Biochemist: One lysine, on a strand of the target, meets the antibody through both its backbone and its charged side chain. The target is a DUF3297 family protein from Acetobacteraceae, and the binder is an Fv.

The target sequence is MTDANLPDRLSTDPSSPFHDAELLARGIGIRFRGAERTNVEEYCVSEGWVRVSLGNKVDRKGKPLTMKLTGPVEPYLREQD

The starting design is VH: QVQLVQSGAEVKKPGSSVKVSCKASGGSHSILLSSWVRQAPGQGLEWMGWIIQILGMENYAQKFQGRVIITADESSNTAYMELNSLKSEDTAVYYCAKGEFNEDDGELELLSLALDIWGQGTMVTVSS VL: DIVLTQTPLSLPVSLGDQASISCRSSQSPLGSNGKRYLHWYLQKPGQSPKLLIYKNSNRASGVPDRFSGSGSGTDFTLKISRVEAEDLGVYFCSQMSPYFSYTFGAGTKLELK

Here is the predicted structure of the unmutated complex.
């Protein structure tokens, strides 16, 4: 389940210090509180949270508006041909 | 400002069901969480459950698991609470309450949401 | 899971008094950003509850500045610097648990002596 190559924290926001475009391009899945969750914009395993997008809503800078959800996080790499 | 208007008072027999509606008006698109809270005569507030429609998330108080269904109709801005298998101890005022986005400079977090908008309440009386 | 213990359950006052209401939580409401996610509501006689203070110390819209919230750890206090007749009613604290359920305190009734 947990992939040893995945960082503790990863963000889709290009301005974030936790952004990694090459890793994101490989396809990242997120399991939150034991269930698959889509629309995750950022996660942190050690602190135990995800940020999920709120539909198509954006903040004042045009970035996805997100809500933080606390709980166990398990990131993984999706299989790809 | 957003106003919540609930359906009218109901008198029910034990074993029946009730469905209370809660319509939002006033044009806010920032409403995130819809919650239901009841208050028996002379008693405190008792949380029943909430939904966050945009995230497909819901949570119910353990006491009401299996008896309560909370739904929302986005197109009509109306939330519903259905309570099944009514008993006399279910006699209470039922409130819908909603949490809006907080524009704090910090991050929006589910754990931080308060219930800042309340309906007028719906009295449900369960008697034989 | 979270228990909010309010004291006192009844607080008789005279108009103009300072009032202080306590809420103790079985689990700290400290968020990851250092803010404290404890909220206060006022229910006046015959009315729906209204949000009074959110995130420990922030007054909701229209709430007079004679109301203040404070606290840290698990101990929180709502103060009214000078009680007015419109302040009478029942005060509830609330918190969301880590499992996303709300908990309310039992309430503190602010009433005239």
């Amino acid at each position: 389940m947990t992939d040893a190559n995945l960082p503790d924290r990863l963000s889709t926001d290009p301005s974030s210090p936790f952004h990694d475009a090459e890793l994101l391009a490989r396809g990242i899945g997120i399991r939150f509180r034991g269930a698959e969750r889509t629309n995750v914009e950022e996660y942190c395993v050690s602190e135990g949270w995800v940020r999920v997008s709120l539909g198509n809503k954006v903040d004042r800078k045009g970035k996805p508006l997100t809500m933080k959800l606390t709980g166990p996080v398990e990131p993984y790499l999706r299989e790809q041909d | 400002q957003v106003q919540l208007v609930q359906s009218g008072a109901e008198v029910k027999k034990p074993g029946s069901s009730v469905k209370v509606s809660c319509k939002a008006s006033g044009g806010s698109h920032s409403i995130l969480l819809s919650s239901w809270v009841r208050q028996a005569p002379g008693q405190g507030l008792e949380w029943m459950g909430w939904i966050i429609q945009i995230l497909g998330m819901e949570n119910y108080a353990q006491k009401f698991q299996g008896r309560v269904i909370i739904t929302a109709d986005e197109s009509s801005n109306t939330a519903y609470m259905e309570l099944n298998s009514l008993k006399s101890e279910d006699t209470a005022v039922y409130y819908c309450a909603k949490g809006e986005f907080n524009e704090d400079d910090g991050e929006l977090e589910l754990l931080s949401l308060a219930l800042d908008i309340w309906g007028q309440g719906t009295m449900v009386t369960v008697s034989s | 899971d979270i228990v909010l213990t309010q004291t006192p359950l009844s607080l008789p006052v005279s108009l103009g008094d300072q009032a202080s209401i306590s809420c103790r939580s079985s689990q700290s409401p400290l968020g990851s950003n250092g803010k404290r996610y404890l909220h206060w509501y006022l229910q006046k006689p015959g009315q729906s509850p209204k949000l009074l203070i959110y995130k420990n110390s922030n007054r909701a819209s229209g709430v007079p500045d004679r109301f203040s919230g404070s606290g840290s750890g698990t101990d929180f206090t709502l103060k009214i610097s000078r009680v007015e007749a419109e302040d009478l009613g029942v005060y509830f604290c609330s918190q969301m648990s880590p499992y996303f359920s709300y908990t309310f305190g039992a309430g503190t009734k602010l009433e005239l002596k």

What surrounds that lysine?

Structural biologist: That is target K68. CDR-H3 pairs with its backbone, CDR-H2 covers nearby hydrophobic residues, and CDR-L3 reaches target R33. Numbering is sequential along each chain, and residues without a VH or VL label are the target's. Structures and outcomes are computed, not measured, with each change judged by how its predicted interface scores.

Biochemist: With the starting design as the baseline, what does VL G31→Y do?

Structural biologist: This CDR-L1 glycine has no stable target contact, yet predicted binding is greatly reduced. The tyrosine makes none either, while neighboring VL S32 loses its hydrogen bond to K68 and the packing around L65 and M67 rearranges. Glycine may permit a loop shape that tyrosine disfavors.

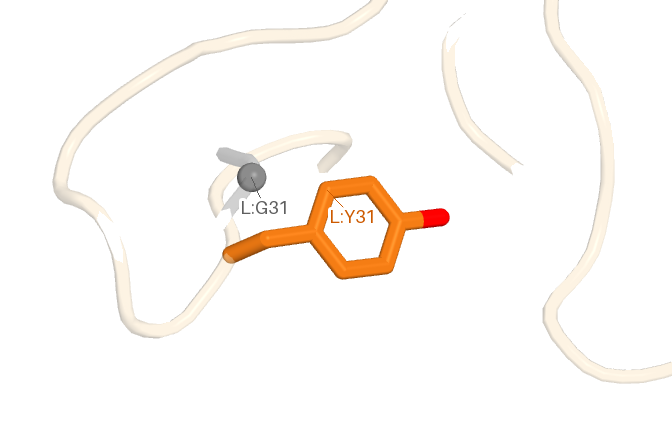
VL G31→Y has the old residue in gray and the new in orange, with no target residue, otherwise blue, near enough to draw. Dashes in these pictures mark polar contacts in a single prediction; the text counts only contacts that most of the models share.

Biochemist: What about VH L108→R and VH L110→G with VL Y99→D?

Structural biologist: Both CDR-H3 leucines lie against M67 and hydrogen-bond to K68, backbone to backbone. VH L110 also touches L69, and VL Y99 in CDR-L3 grazes R33. The variant badly underperforms in silico, and no reliable pose emerges. Lost hydrophobic packing is plausible, but the mutations cannot be separated.

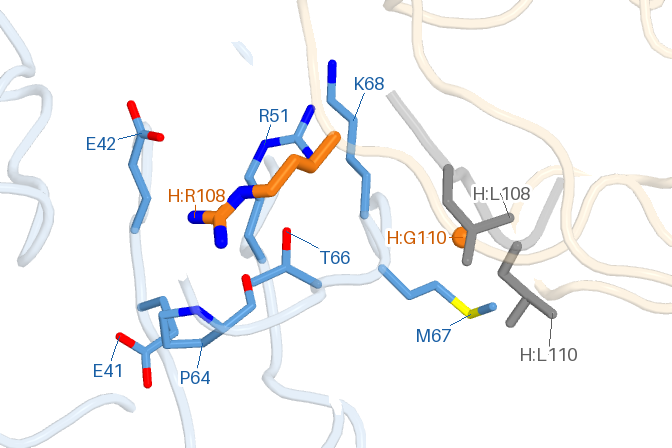
VH L108→R and VH L110→G are overlaid on the baseline pose near T66, M67 and K68.

Biochemist: And VH F101→H, VH E107→G and VH E109→G, all in CDR-H3?

Structural biologist: VH F101 rests on L65, VH E107 forms salt bridges with R51 and K68, and VH E109 lies against K68. The combination is expected to reduce affinity sharply. Its placement is uncertain, but two glycines remove complementary charges and probably loosen the loop.

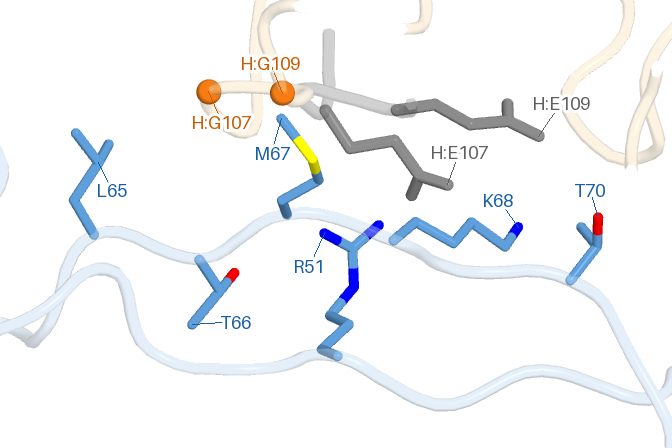
VH E107→G and VH E109→G are laid onto the baseline pose beside R51 and K68.

Biochemist: How does VH L55→W fare alone?

Structural biologist: That CDR-H2 leucine nestles against V52 and L54. Tryptophan is predicted to diminish binding greatly, leaving no trustworthy pose. Its double ring may be too bulky for this patch, despite being hydrophobic.

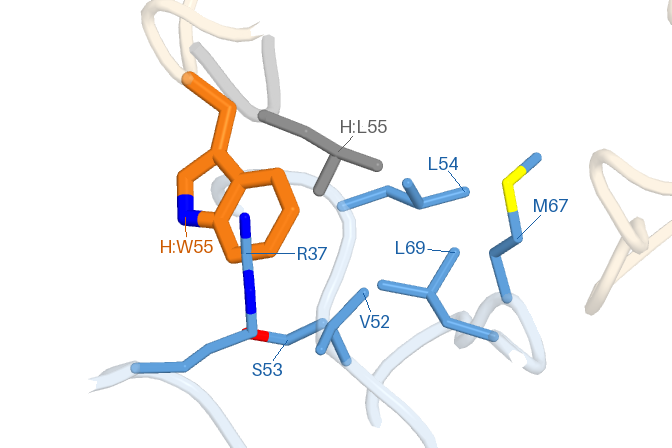
VH L55→W is superimposed on the baseline pose near R37, V52 and L54.

Biochemist: And VH L110→R?

Structural biologist: The leucine spans M67 and L69 while its backbone bonds to K68. With arginine, the design is far inferior by the score. The complex cannot be placed confidently, but I infer that a charge is poorly accommodated between those nonpolar side chains.

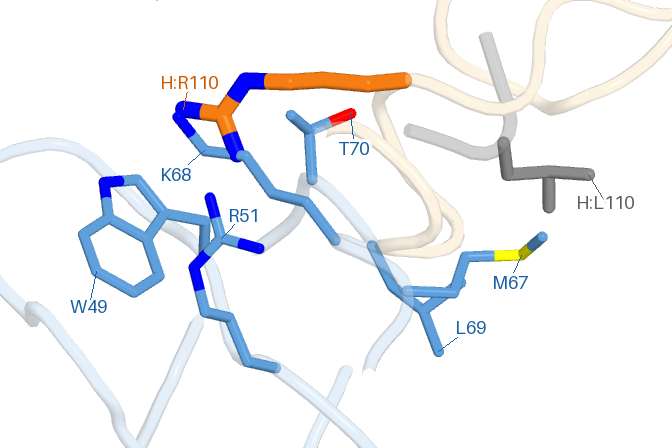
VH L110→R is set on the baseline pose beside M67, K68 and L69.

Biochemist: What happens with VH I54→A, VH E109→D and VL F100→G?

Structural biologist: VH I54 in CDR-H2 covers L54, G55 and K57, VH E109 touches K68, and VL F100 in CDR-L3 leans on R33. Predicted binding is much reduced, with no dependable pose. All three side chains shrink, so lost contact surface could explain it, without implicating any single mutation.

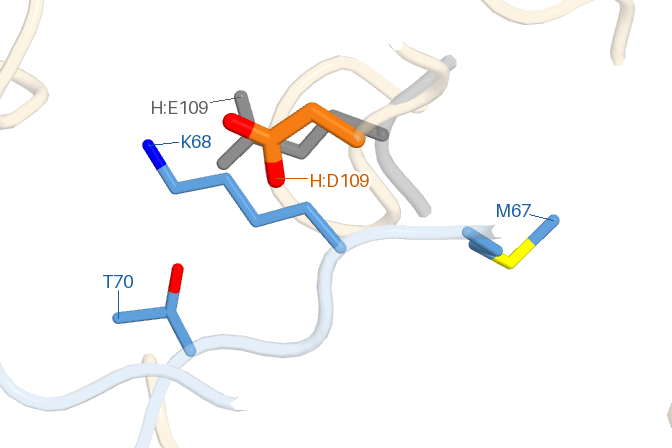
VH E109→D appears with M67, K68 and T70.

Biochemist: Suppose we take VH L32→N, VH F101→L and VL F100→R.

Structural biologist: VH L32 in CDR-H1 touches M67, and the phenylalanines meet L65 and R33, respectively. This set is expected to reduce affinity substantially. No clear pose results. Asparagine offers less nonpolar surface and arginine could repel R33, though both explanations are conjecture.

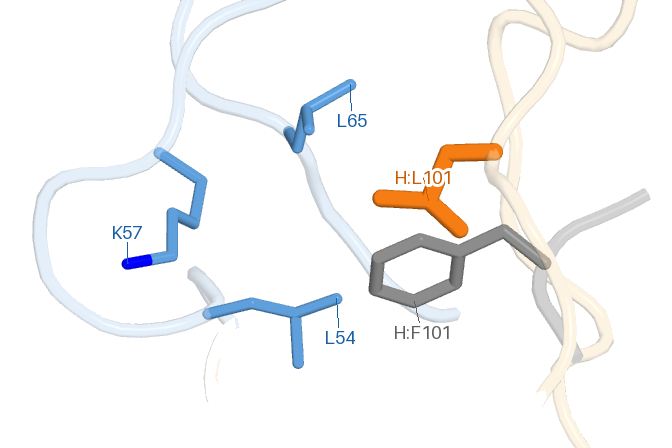
VH F101→L is shown near L54, K57 and L65.

Biochemist: What of VH L55→Q, VH F101→M and VH E107→D?

Structural biologist: The leucine contacts V52 and L54, the phenylalanine contacts L65, and the glutamate bridges R51 and K68. In silico, the variant underperforms by a wide margin, and its contacts are unresolved. Glutamine may be too polar for its patch, and aspartate may be too short to reach both charges.

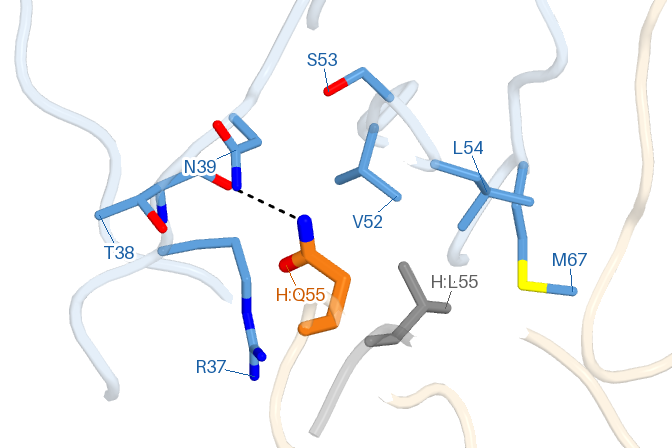
VH L55→Q is drawn with R37, V52 and L54.

Biochemist: And VH M57→W, VH L108→K and VH E109→Y?

Structural biologist: VH M57 in CDR-H2 sits against R37 and L69, while the other two line M67 and K68. Together these mutations are predicted to diminish binding severely, without a convincing pose. Added bulk could crowd the interface, and a less negative loop may suit this basic surface poorly.

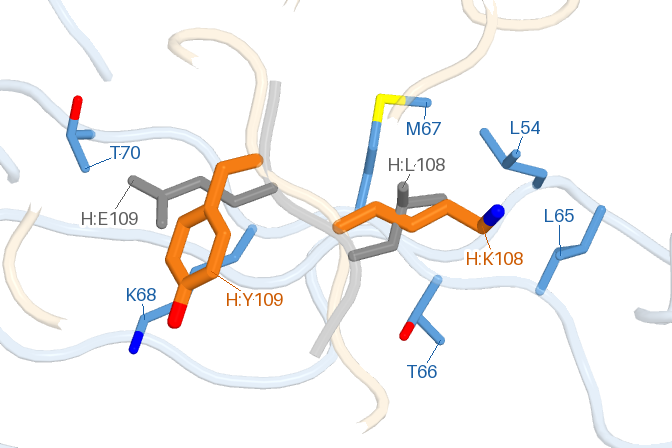
VH L108→K and VH E109→Y appear alongside L65, M67 and K68.

Biochemist: How about VH L108→V with VL P98→K and VL F100→L?

Structural biologist: VH L108 engages M67 and the K68 backbone. In CDR-L3, VL P98 makes a backbone hydrogen bond to R33, which VL F100 also touches. Predicted binding is reduced, and the pose shifts. Valine keeps the old contacts and adds a backbone bond to T66, VL K98 bonds to T70 instead of R33, and VL L100 still meets R33. Other contacts form, but VH F101 leaves L65 and VH L32 leaves M67. The new hydrogen bonds apparently do not make up for the disturbed fit.

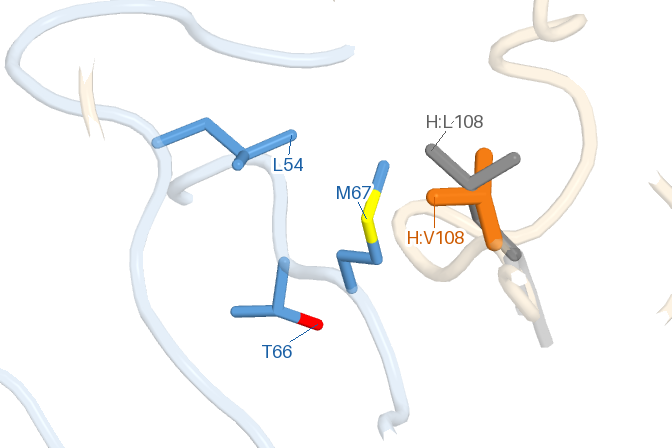
VH L108→V is shown with L54, T66 and M67.

Biochemist: What comes of VH F101→L, VH L110→N and VL F100→L?

Structural biologist: The phenylalanines cover L65 and R33, and the leucine covers M67 and L69. By the score, this variant is far inferior, and its pose is undetermined. Polar asparagine on a hydrophobic patch is a reasonable suspect, though two aromatic rings also disappear.

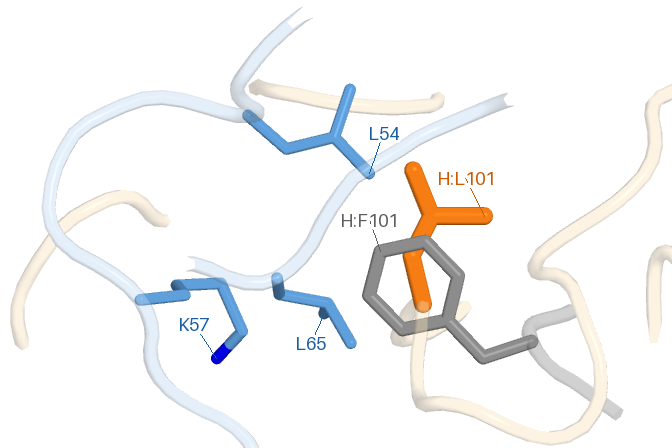
VH F101→L is pictured beside L54, K57 and L65.

Biochemist: And VH L111→F by itself?

Structural biologist: This CDR-H3 leucine rests against T70. The mutation is expected to reduce affinity greatly. Phenylalanine only brushes T70, and that small change hardly explains so large an effect. Perhaps the ring disturbs the loop's shape.

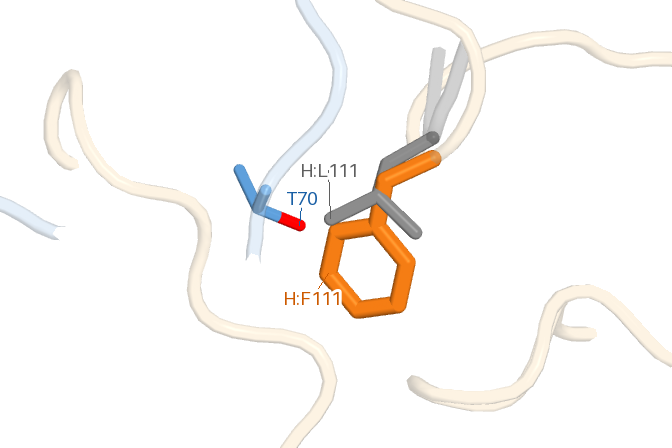
VH L111→F appears next to T70.

Biochemist: What does VH F101→Y do?

Structural biologist: The phenylalanine lies on L65. Tyrosine is predicted to boost binding, so this variant becomes the baseline. The L65 contact persists, VH L32 moves from M67 to L54, and VH L111 loses its packing against T70. Keeping the ring probably preserves the fit, but no hydrogen bond to the target explains the hydroxyl's benefit.

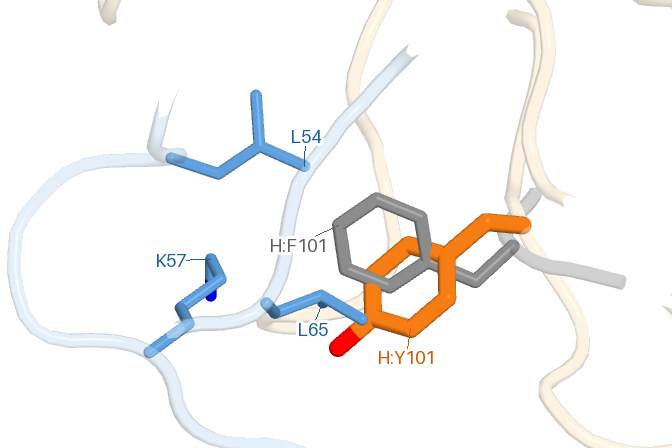
VH F101→Y is drawn near L54, K57 and L65.

Biochemist: On that baseline, what about VH I54→V, VH L108→I and VL P98→A?

Structural biologist: VH I54 covers L54, G55 and K57, VH L108 engages M67 and K68, and VL P98 bonds to R33. The variant underperforms in silico. Valine retains only L54, whereas isoleucine adds L65 and alanine keeps the backbone bond. VH L32 gains K57 and M67, and VH E107 shifts its packing from R51 to K68. Thinner CDR-H2 packing or the loss of proline's rigidity may be responsible.

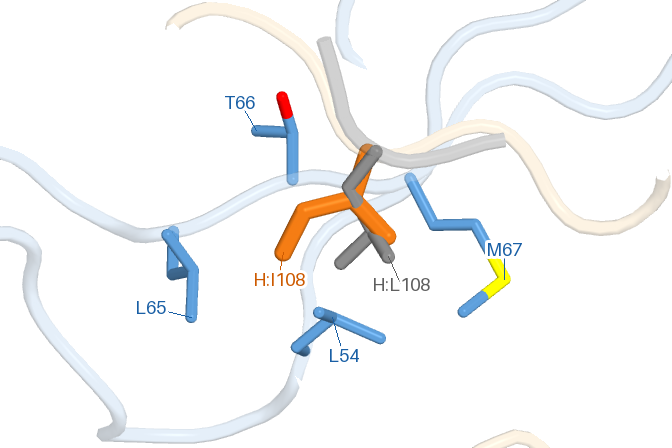
VH L108→I is shown among L54, L65, T66 and M67.

Biochemist: And VH L108→I with VH E109→D and VL Y99→D?

Structural biologist: The leucine meets M67 and the K68 backbone, the glutamate lies against K68, and the tyrosine skims R33. Predicted binding is improved, and all three mutations join the baseline. Isoleucine keeps its predecessor's contacts and again adds L65, VH D109 stays on K68, and VL D99 still only grazes R33. Elsewhere, VH E103 gains L65 and VL F100 gains F32. Broader packing and extra negative charge may help. However, each mutation also occurs in a losing combination, and none can be credited alone.

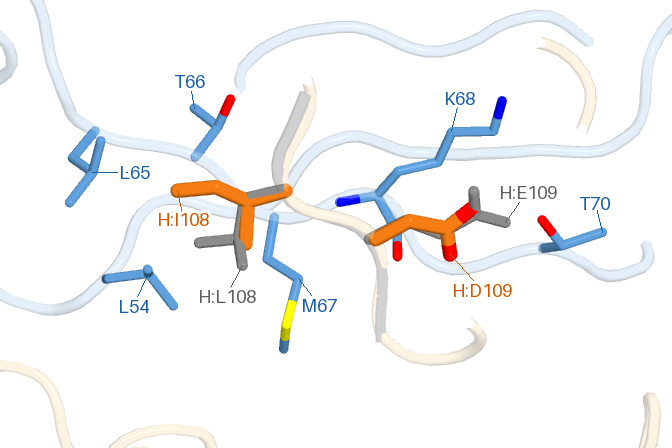
VH L108→I and VH E109→D appear with L65, M67 and K68.

Biochemist: Which design is best overall?

Structural biologist: The one carrying VH F101→Y, VH L108→I, VH E109→D and VL Y99→D, a combination expected to enhance affinity greatly over the start, with a confidently predicted interface.

Its sequence is VH: QVQLVQSGAEVKKPGSSVKVSCKASGGSHSILLSSWVRQAPGQGLEWMGWIIQILGMENYAQKFQGRVIITADESSNTAYMELNSLKSEDTAVYYCAKGEYNEDDGEIDLLSLALDIWGQGTMVTVSS VL: DIVLTQTPLSLPVSLGDQASISCRSSQSPLGSNGKRYLHWYLQKPGQSPKLLIYKNSNRASGVPDRFSGSGSGTDFTLKISRVEAEDLGVYFCSQMSPDFSYTFGAGTKLELK

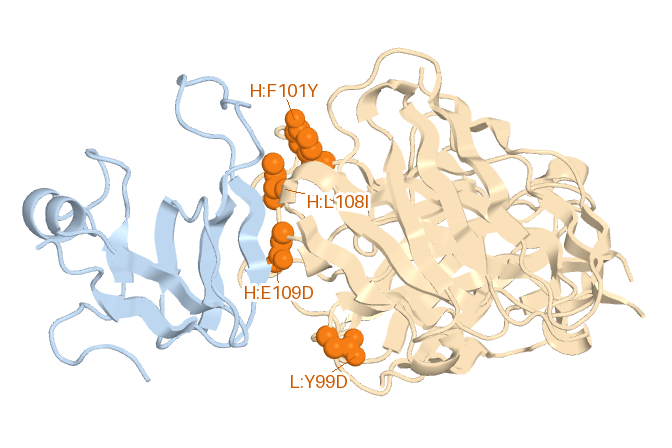
The whole final complex shows the target in pale blue, the binder in pale orange and the changed side chains as orange spheres.

Biochemist: So what does this target want from a binder?

Structural biologist: The predictions favor a CDR-H3 that pairs with the K68 backbone and lays aliphatic side chains over L65, M67 and L69, as VH I108 and VH L110 do. They prefer tyrosine to phenylalanine at VH 101, beside L65. VH L32, VH I54, VH L55 and VH M57 extend the nonpolar cover across V52, L54 and L69.

Around that core, acidic residues meet basic ones: VH E107 bridges R51 and K68, and VH D104 pairs with R60 in the final model. VL S32 hydrogen-bonds to K68, while the VL P98 backbone and the VL F100 ring hold R33.

Single mutations argue against large aromatics at VH 55, VH 111 and VL 31, and against arginine at VH 110. Combined mutations suggest, less firmly, avoiding added positive charge, new glycines in the contact loops, and smaller or polar replacements for the hydrophobic contacts.